User: The target is a transcriptional regulator from Sphingomonadales, possibly just one domain of it.

Target sequence: MQPTDFLSIVTPAAKDRFTIGELSSEFGVTARTIRFYESEGLLSPAREGQARIYSKRDRARLGWILRGKRVGFSLADIAELLDMYENAGPAKQRRALADRVEGRVEALEAQRDDLEATIAELQQFLNTLQTLPAEAGISERTS

Starting minibinder: SIGFYRLLFPSPEDFARFVSDYLYFHGGDLEGIDLLIKIARILIERYPDYREIAEAAIEELERRR

A model of the two together, with the target as the first chain:
């Protein structure tokens, strides 16, 4: 890909107004999902008559929301990270992001430990079942 | 089963969009640009389908440093 083609792939540089249908199509989410994020204060579209018009900033915020959810952040964490850029700037946002990632790693490690313990318990139970005398099956067959 | 960077950027086009938006809104953030270059290099190393777009992204990010 040529360097000049890079920016033409993603969106025209001048486009700064998006309908809910355009965002829904671009990100593969329902309009109901986008309206939910608006109702939670994460997106702030303008109103032009009856239509919601999303800015380029709203589009970027939607992208951040969906990425955060994919990697397992809560909506509350996502909201805080988005608001921190506006209030404290990108360096502080990155520090807060690092703290949230650390917390996410710790949560995943705990989930892994719980899963490993459950697997071990199921393996022991399976071994118990497999060492039961065949007599239970034999008496069912001969009776 | 999907690696972290593919959860973060599920397609090369999504990564390109993210980089483009980042430069538009945060183009003066040199630390953020450096981080994106590192991420792009990881994508190139791990995922052949990201290579072409991630290499183009690095060229643009380096130009803006």
């Amino acid at each position: 890909m040529q360097p000049t083609d890079f920016l033409s792939i993603v969106t025209p540089a001048a486009k700064d107004r998006f309908t809910i249908g355009e965002l829904s199509s671009e990100f593969g989410v329902t309009a109901r999902t986008i309206r939910f994020y608006e109702s939670e204060g994460l997106l702030s579209p303008a109103r032009e008559g009856q239509a919601r018009i999303y800015s380029k900033r709203d589009r970027a915020r939607l992208g951040w929301i969906l990425r955060g959810k994919r990697v397992g952040f809560s909506l509350a964490d996502i909201a805080e990270l988005l608001d921190m850029y506006e209030n404290a700037g990108p360096a502080k946002q990155r520090r807060a992001l690092a703290d949230r990632v650390e917390g996410r790693v710790e949560a995943l490690e705990a989930q892994r430990d719980d899963l490993e313990a459950t697997i071990a318990e199921l393996q022991q139970f399976l071994n118990t079942l497999q060492t039961l005398p065949a007599e239970a099956g034999i008496s069912e067959r001969t009776s | 089963s999907i690696g972290f960077y593919r959860l973060l950027f599920p397609s090369p086009e999504d990564f390109a969009r993210f980089v483009s938006d980042y430069l538009y809104f945060h183009g003066g953030d040199l630390e953020g640009i450096d981080l994106l270059i590192k991420i792009a290099r990881i994508l190139i190393e791990r995922y052949p389908d990201y290579r072409e777009i991630a290499e183009a992204a690095i060229e643009e990010l380096e130009r803006r440093r």

Advisor: All structures and outcomes here are computed by a model; none is measured.

User: What does F18P/V19I do? Binder Phe18 rests against target Trp64 and Arg67, and Val19 against target Phe6.

Advisor: Predicted affinity falls. Both new residues keep those contacts, but binder Asp14 loses its salt bridge to target Arg67. Proline lacks a backbone NH and may distort helix 2, though its effect is not isolated.

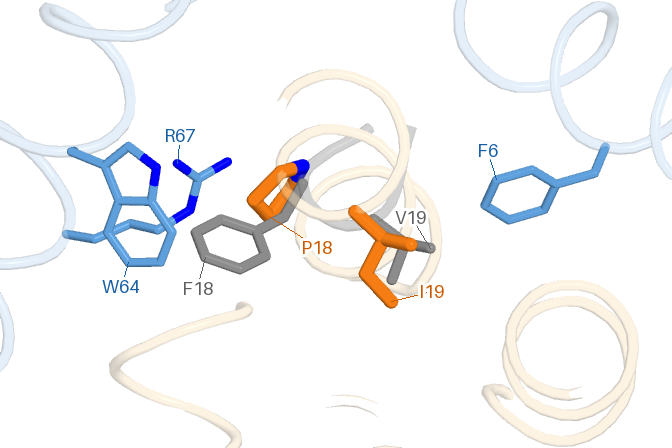
F18P/V19I beside target Phe6, Trp64 and Arg67, with old side chains gray, new ones orange and target residues blue. Only one of the repeated predictions is pictured each time, with dashes for its possible hydrogen bonds; the description keeps to bonds found in a majority of the models.

User: And F18A/D21Q/E31T/G32D? Besides Phe18, this replaces binder Asp21 and Glu31, salt-bridged to target Arg59 and Arg94, and Gly32, which grazes that Arg94.

Advisor: This design is far less likely to bind, by the model, which finds no reliable placement for it. Removing acidic partners of the target's arginines is a plausible cause, but no single mutation can be blamed.

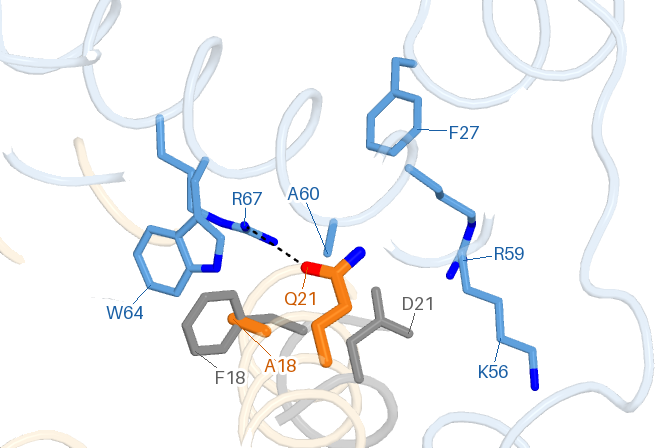
D21Q and F18A with target Arg59, Ala60, Trp64 and Arg67.

User: What about R17K/V19F? Binder Arg17 pairs with target Glu26 and lies against Val10, Phe27 and the like-charged Arg59; binder Val19 touches target Phe6.

Advisor: The pair is predicted to be tolerated, leaving the starting sequence as the working design. Lys17 keeps the salt bridge and the nearby like charge but loses the packing, while Phe19 reaches target Val10 as well as Phe6. These changes may offset each other.

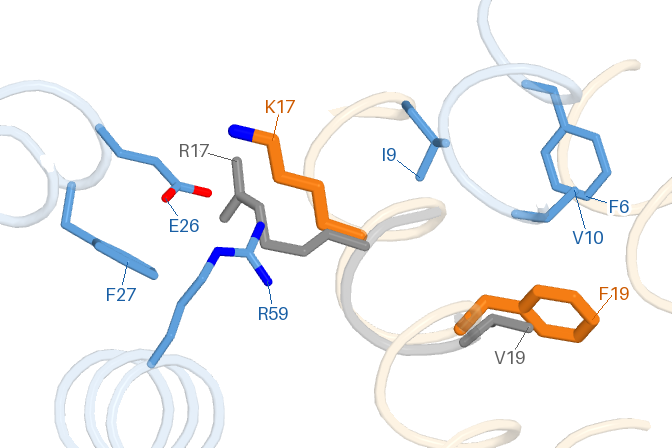
R17K/V19F near target Phe6, Val10, Glu26 and Arg59.

User: Next is F9W/P10Y/A16M/S20M. In that order, the old residues touch target Arg67, Arg70, Phe6 and Val10.

Advisor: It underperforms in silico. The binder docks differently, with Trp9 on target Leu122 and Phe125 and the other new residues making no lasting contact. The larger side chains may not fit the original site together.

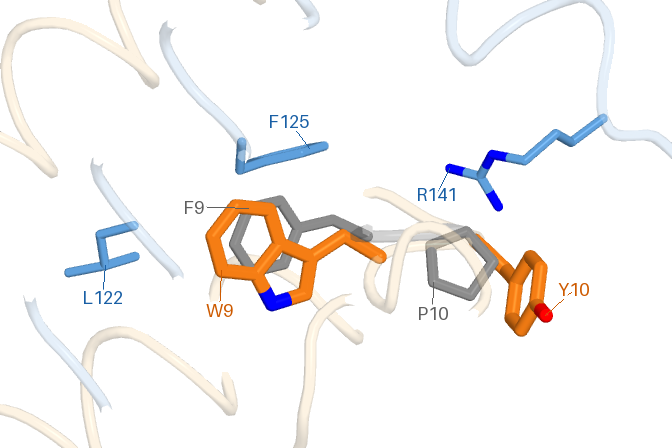
F9W and P10Y with target Leu122, Phe125 and Arg141, the old binder laid onto the new pose.

User: How does L7F/P10L/R17F/D21N fare? Binder Leu7 makes a backbone hydrogen bond to target Arg70, which Pro10 also touches, while Arg17 and Asp21 pair with target Glu26 and Arg59.

Advisor: Predicted affinity falls sharply. The pose changes, and none of the new residues holds onto the target. Losing the charged pairs on helix 2 probably contributes.

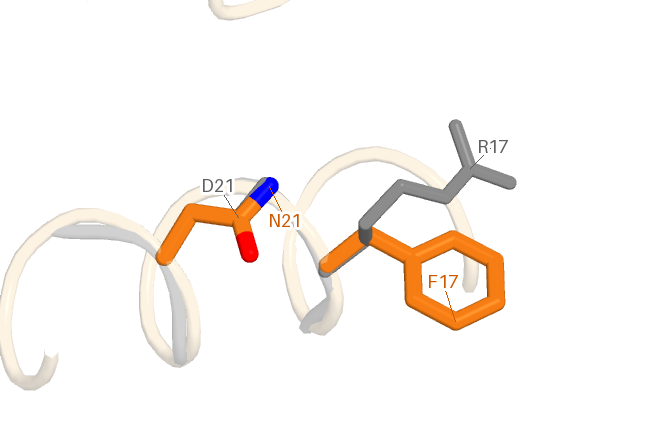
R17F and D21N, with the old binder laid onto the new pose and no target residue close enough to draw.

User: Consider L7R/I39L/A56L. Binder Leu7 has that backbone bond, Ile39 has no regular target contact, and Ala56 meets target Phe6.

Advisor: Predicted affinity is about unchanged, so the working design stays. Arg7 retains the bond, Leu39 remains off the interface, and Leu56 still meets target Phe6. Binder Asp14 adds a salt bridge to target Arg70, without evident net benefit.

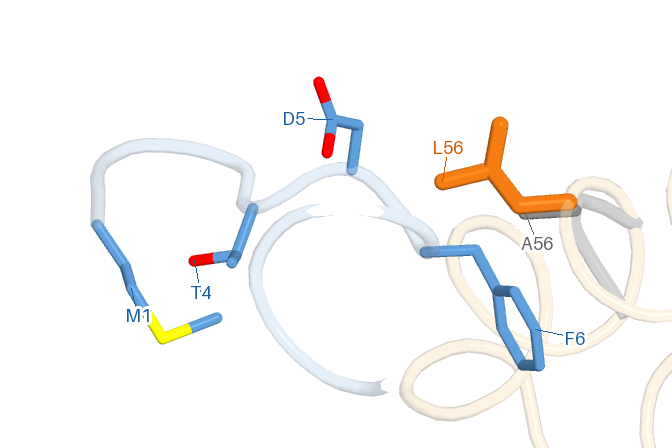
A56L near target Met1, Thr4, Asp5 and Phe6.

User: And L7V/L8I/G32A/L35F? Both binder Leu7 and Leu8 bond to target Arg70 through the backbone, and Leu8 also covers target Arg67 and Val71. Binder Gly32 and Leu35 only brush target Arg94.

Advisor: These mutations are expected to hurt. Val7 and Ile8 preserve the contacts, but binder His26 loses its hydrogen bond to target Tyr85, and binder Asp29 its salt bridge to target Arg94. Added bulk at 32 and 35 may disturb that loop; valine and isoleucine also suit helices less well than leucine.

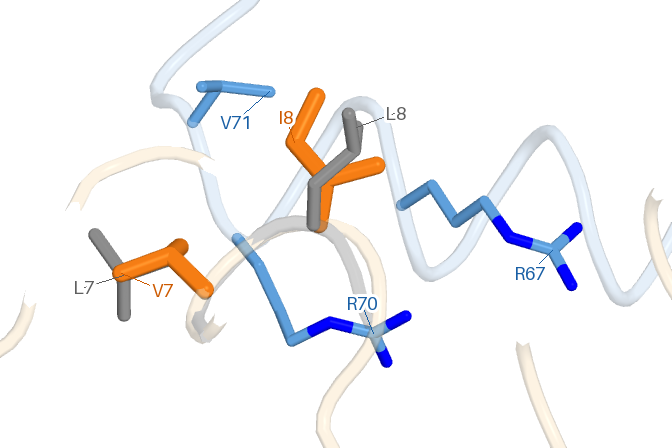
L8I and L7V against target Arg67, Arg70 and Val71.

User: What happens with L7R/F18A/E60Q? Binder Leu7 bonds to target Arg70, Phe18 lies on target Trp64 and Arg67, and Glu60 hardly reaches target Leu7.

Advisor: Predicted affinity rises, and this becomes the working design. Arg7 keeps the backbone bond, Gln60 settles on target Phe6, and binder Asp14 again bridges to target Arg70. Ala18 makes little contact, but binder Phe9 now reaches target Trp64, perhaps using the freed space. The credit cannot be divided, although F18A alone now seems unlikely to explain the earlier loss.

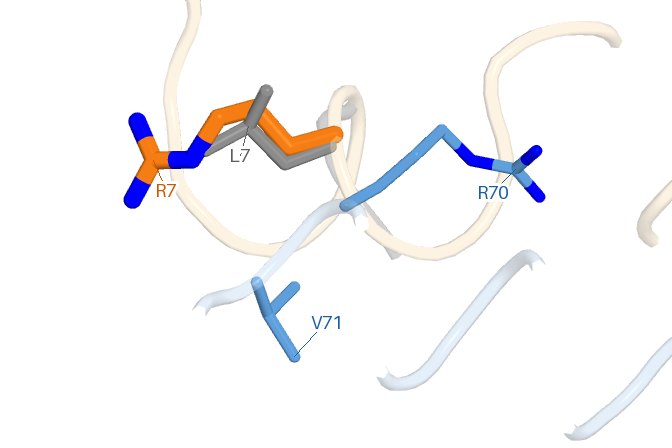
L7R beside target Arg70 and Val71.

User: From there, what of Y22L/Q60L? In this design, binder Tyr22 hydrogen-bonds to target Tyr85, and Gln60 touches target Phe6.

Advisor: The pair outperforms in silico and is carried forward. Leu60 stays on target Phe6, joined by binder Ile53, while Leu22 scarcely touches target Tyr85. Binder Asp21 and His26 lose their bonds to target Arg59 and Tyr85. More nonpolar cover for the target's Phe6 ring might compensate, but the contacts do not clearly explain the gain.

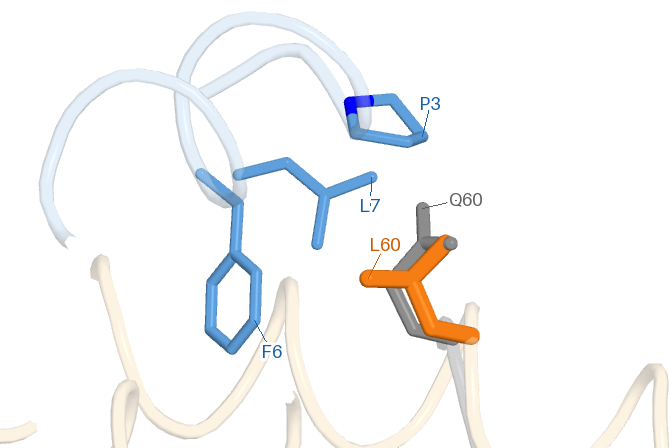
Q60L near target Pro3, Phe6 and Leu7.

User: How about R7E/L8D/D29E? Binder Arg7 and Leu8 hold target Arg70, with Leu8 also on target Arg67 and Val71. Binder Asp29 engages target Tyr85, Pro90 and Arg94.

Advisor: The set is predicted to be severely damaging, and no dependable pose emerges. Acids might seem to suit an arginine-rich surface, but Asp8 would put a charge against the target's nonpolar Val71. The longer Glu29 could also misalign the loop's contacts.

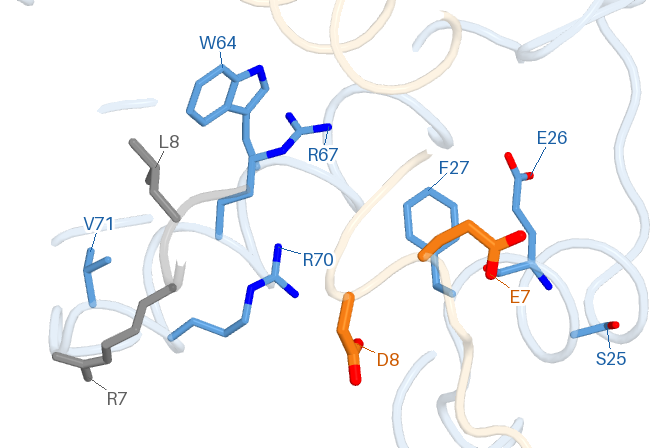
L8D and R7E laid onto the earlier pose, near target Arg67, Arg70 and Val71.

User: And L8K/D14T? This changes the same Leu8, plus binder Asp14, which salt-bridges to target Arg67 and Arg70 and has a backbone bond to the former.

Advisor: Binding becomes much less likely, by the model, and the placement is uncertain. Lysine would bring positive charge to the target's arginines just as threonine removes their acidic partner. Either could be responsible.

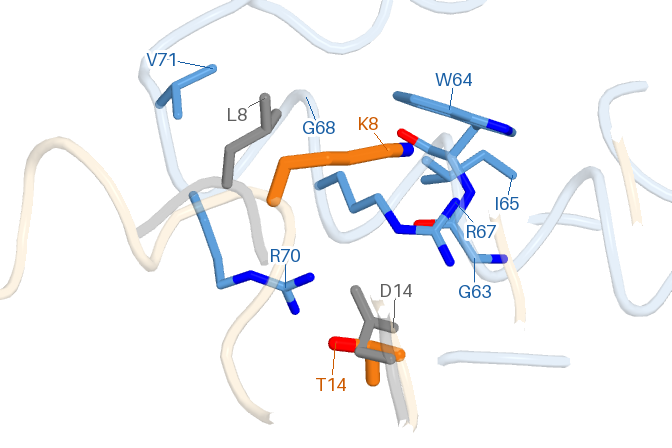
L8K/D14T laid onto the earlier pose, near target Trp64, Arg67, Arg70 and Val71.

User: What does F4L/R17Y do? Binder Phe4 sits on target Val71. Binder Arg17 pairs with target Glu26 and touches Phe27 and Arg59, close to the positive charges of both Arg59 and Arg67.

Advisor: It underperforms badly in silico. Leu4 still touches target Val71, and Tyr17 leans on target Ile9 and Arg59 without a salt bridge. Position 17 may need a charge, though the smaller residue at 4 could matter too.

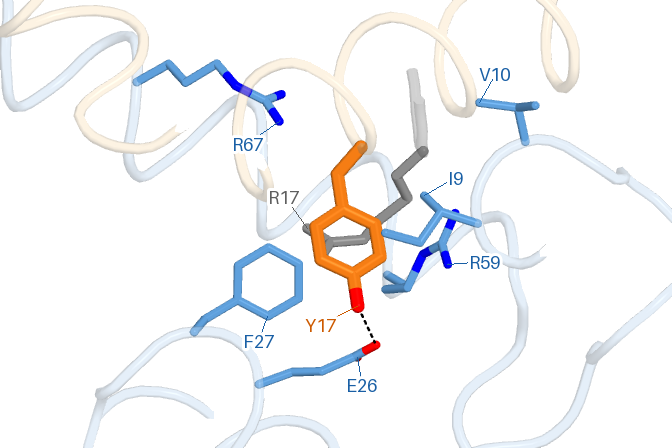
R17Y among target Ile9, Glu26, Arg59 and Arg67.

User: Next comes F9I/D29F. Binder Phe9 contacts target Trp64 and Arg67, and Asp29 contacts target Tyr85, Pro90 and Arg94.

Advisor: These are expected to hurt greatly, and the model cannot place the binder with confidence. Isoleucine offers no flat ring to the target's tryptophan and arginine, and phenylalanine cannot replace Asp29's polar bonds. Both are plausible causes.

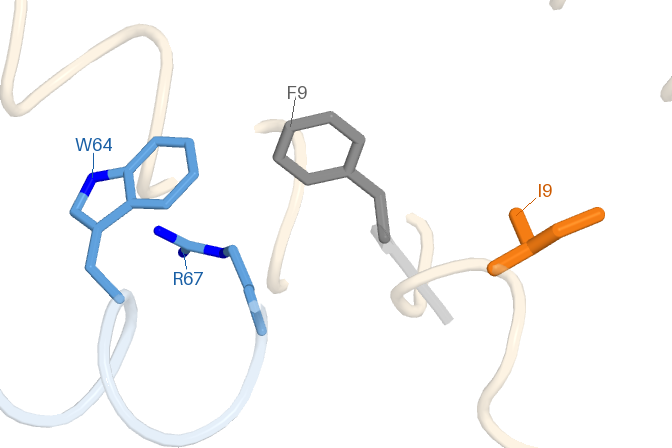
F9I laid onto the earlier pose, beside target Trp64 and Arg67.

User: What about R7K/E13Q/R17E/L60Q? Binder Arg7 bonds to target Arg70, Glu13 skims target Ile9 and Val10, Arg17 pairs with target Glu26 near Arg59, and Leu60 touches target Phe6.

Advisor: The combination is predicted to be advantageous and becomes the working design. Lys7 and Gln60 keep their predecessors' contacts, and Gln13 hydrogen-bonds to the backbone of target Ile9. Glu17 salt-bridges to target Arg59, touches Val10 and hydrogen-bonds to Thr11, including its backbone. These bonds plausibly outweigh repulsion from target Glu26, though the charge reversal is not tested alone. Leucine at 60 appears dispensable.

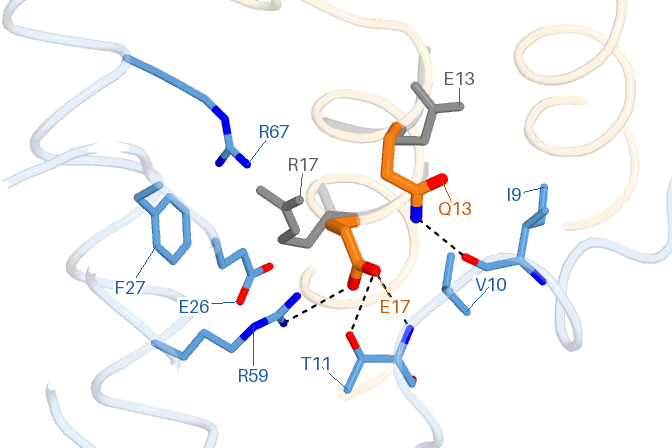
R17E and E13Q with target Ile9, Thr11, Glu26 and Arg59.

User: And E17V/E31V? Binder Glu17 holds target Val10, Thr11 and Arg59, and Glu31 pairs with target Arg94.

Advisor: Predicted affinity drops steeply. The pose shifts, leaving Val17 with only glancing contacts and Val31 on target Trp64, while binder Tyr24 slips off target Ala13 and Lys56. The new nonpolar contacts apparently cannot replace the salt bridges.

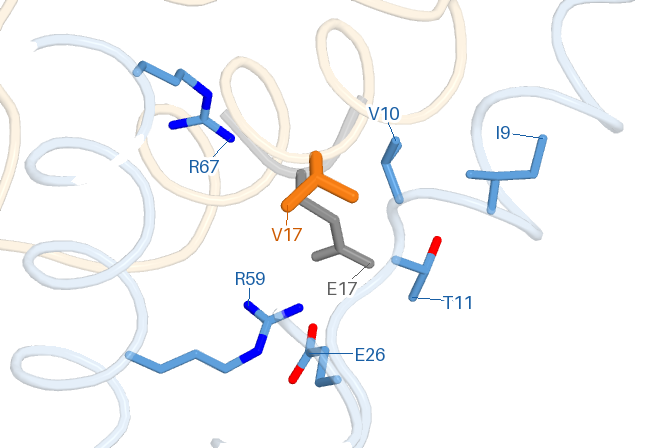
E17V near target Val10, Thr11, Arg59 and Arg67.

User: How does L8Y/Q13M/E17N/A18W fare? Binder Leu8 contacts target Arg67, Arg70 and Val71; Gln13 and Glu17 bond to target Ile9, Thr11 and Arg59; Ala18 just reaches target Trp64 and Arg67.

Advisor: The model rates it far less likely to bind. Tyr8 keeps the leucine's contacts, but Met13 only rests on target Ile9. Asn17 hydrogen-bonds to target Glu26 and Arg59, giving up the salt bridge and the Thr11 bonds. Trp18 covers target Trp64 and Arg67, while binder Phe9 loses that Trp64. Weaker polar anchoring and crowding may both contribute.

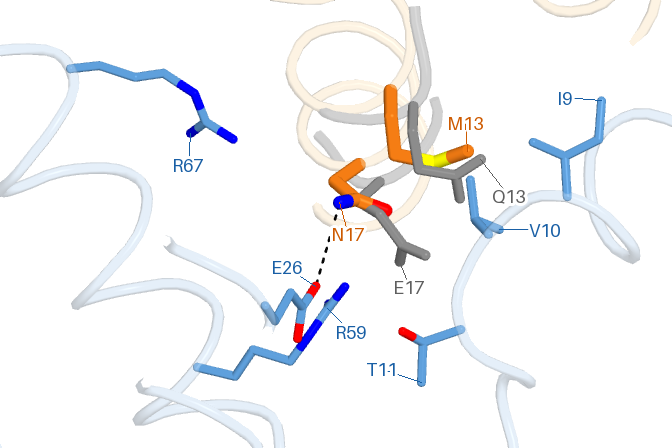
E17N and Q13M near target Ile9, Thr11, Glu26 and Arg59.

User: Which design comes out best, and what does this target want?

Advisor: The best carries L7K/E13Q/R17E/F18A/Y22L/E60Q relative to the start. It far outperforms the starting design in silico, with a confidently predicted interface.

Final sequence: SIGFYRKLFPSPQDFAEAVSDLLYFHGGDLEGIDLLIKIARILIERYPDYREIAEAAIEQLERRR

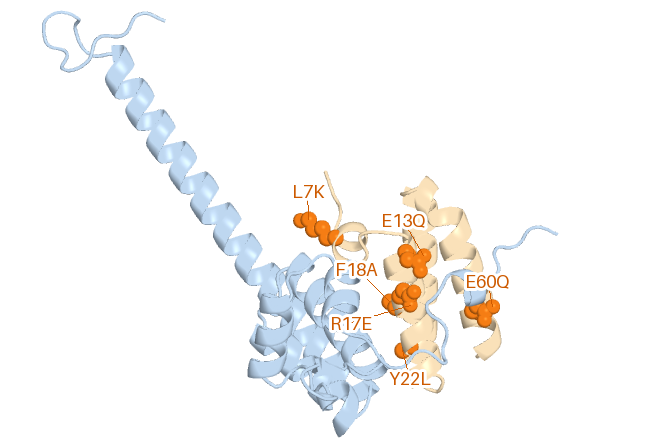
The final complex, with the target pale blue, the binder pale orange and side chains that differ from the start as orange spheres.

The predictions favor acids facing the target's arginines: binder Asp14 for Arg67 and Arg70, Glu17 and Asp21 for Arg59, and Asp29 and Glu31 for Arg94. Position 17 accommodates either charge, but every design with a neutral residue there fares much worse. Binder Gln13 adds a hydrogen bond to the target's backbone.

They also favor nonpolar packing: binder Phe4 and Leu8 on target Val71, and Phe9 on target Trp64, with a small residue at binder position 18. Binder Tyr24 and Phe25 lie against target Lys56, while Ala16, Val19, Ser20, Ala56, Ala57 and Gln60 surround target Phe6. Binder position 7 bonds through its backbone and accepts leucine, arginine or lysine.

The changes to avoid are charge at binder position 8, proline at 18, combined bulky replacements at 9, 10, 16 and 20, and removal of the acidic anchors. Since mutations always come in groups, these preferences remain inferences from the predictions.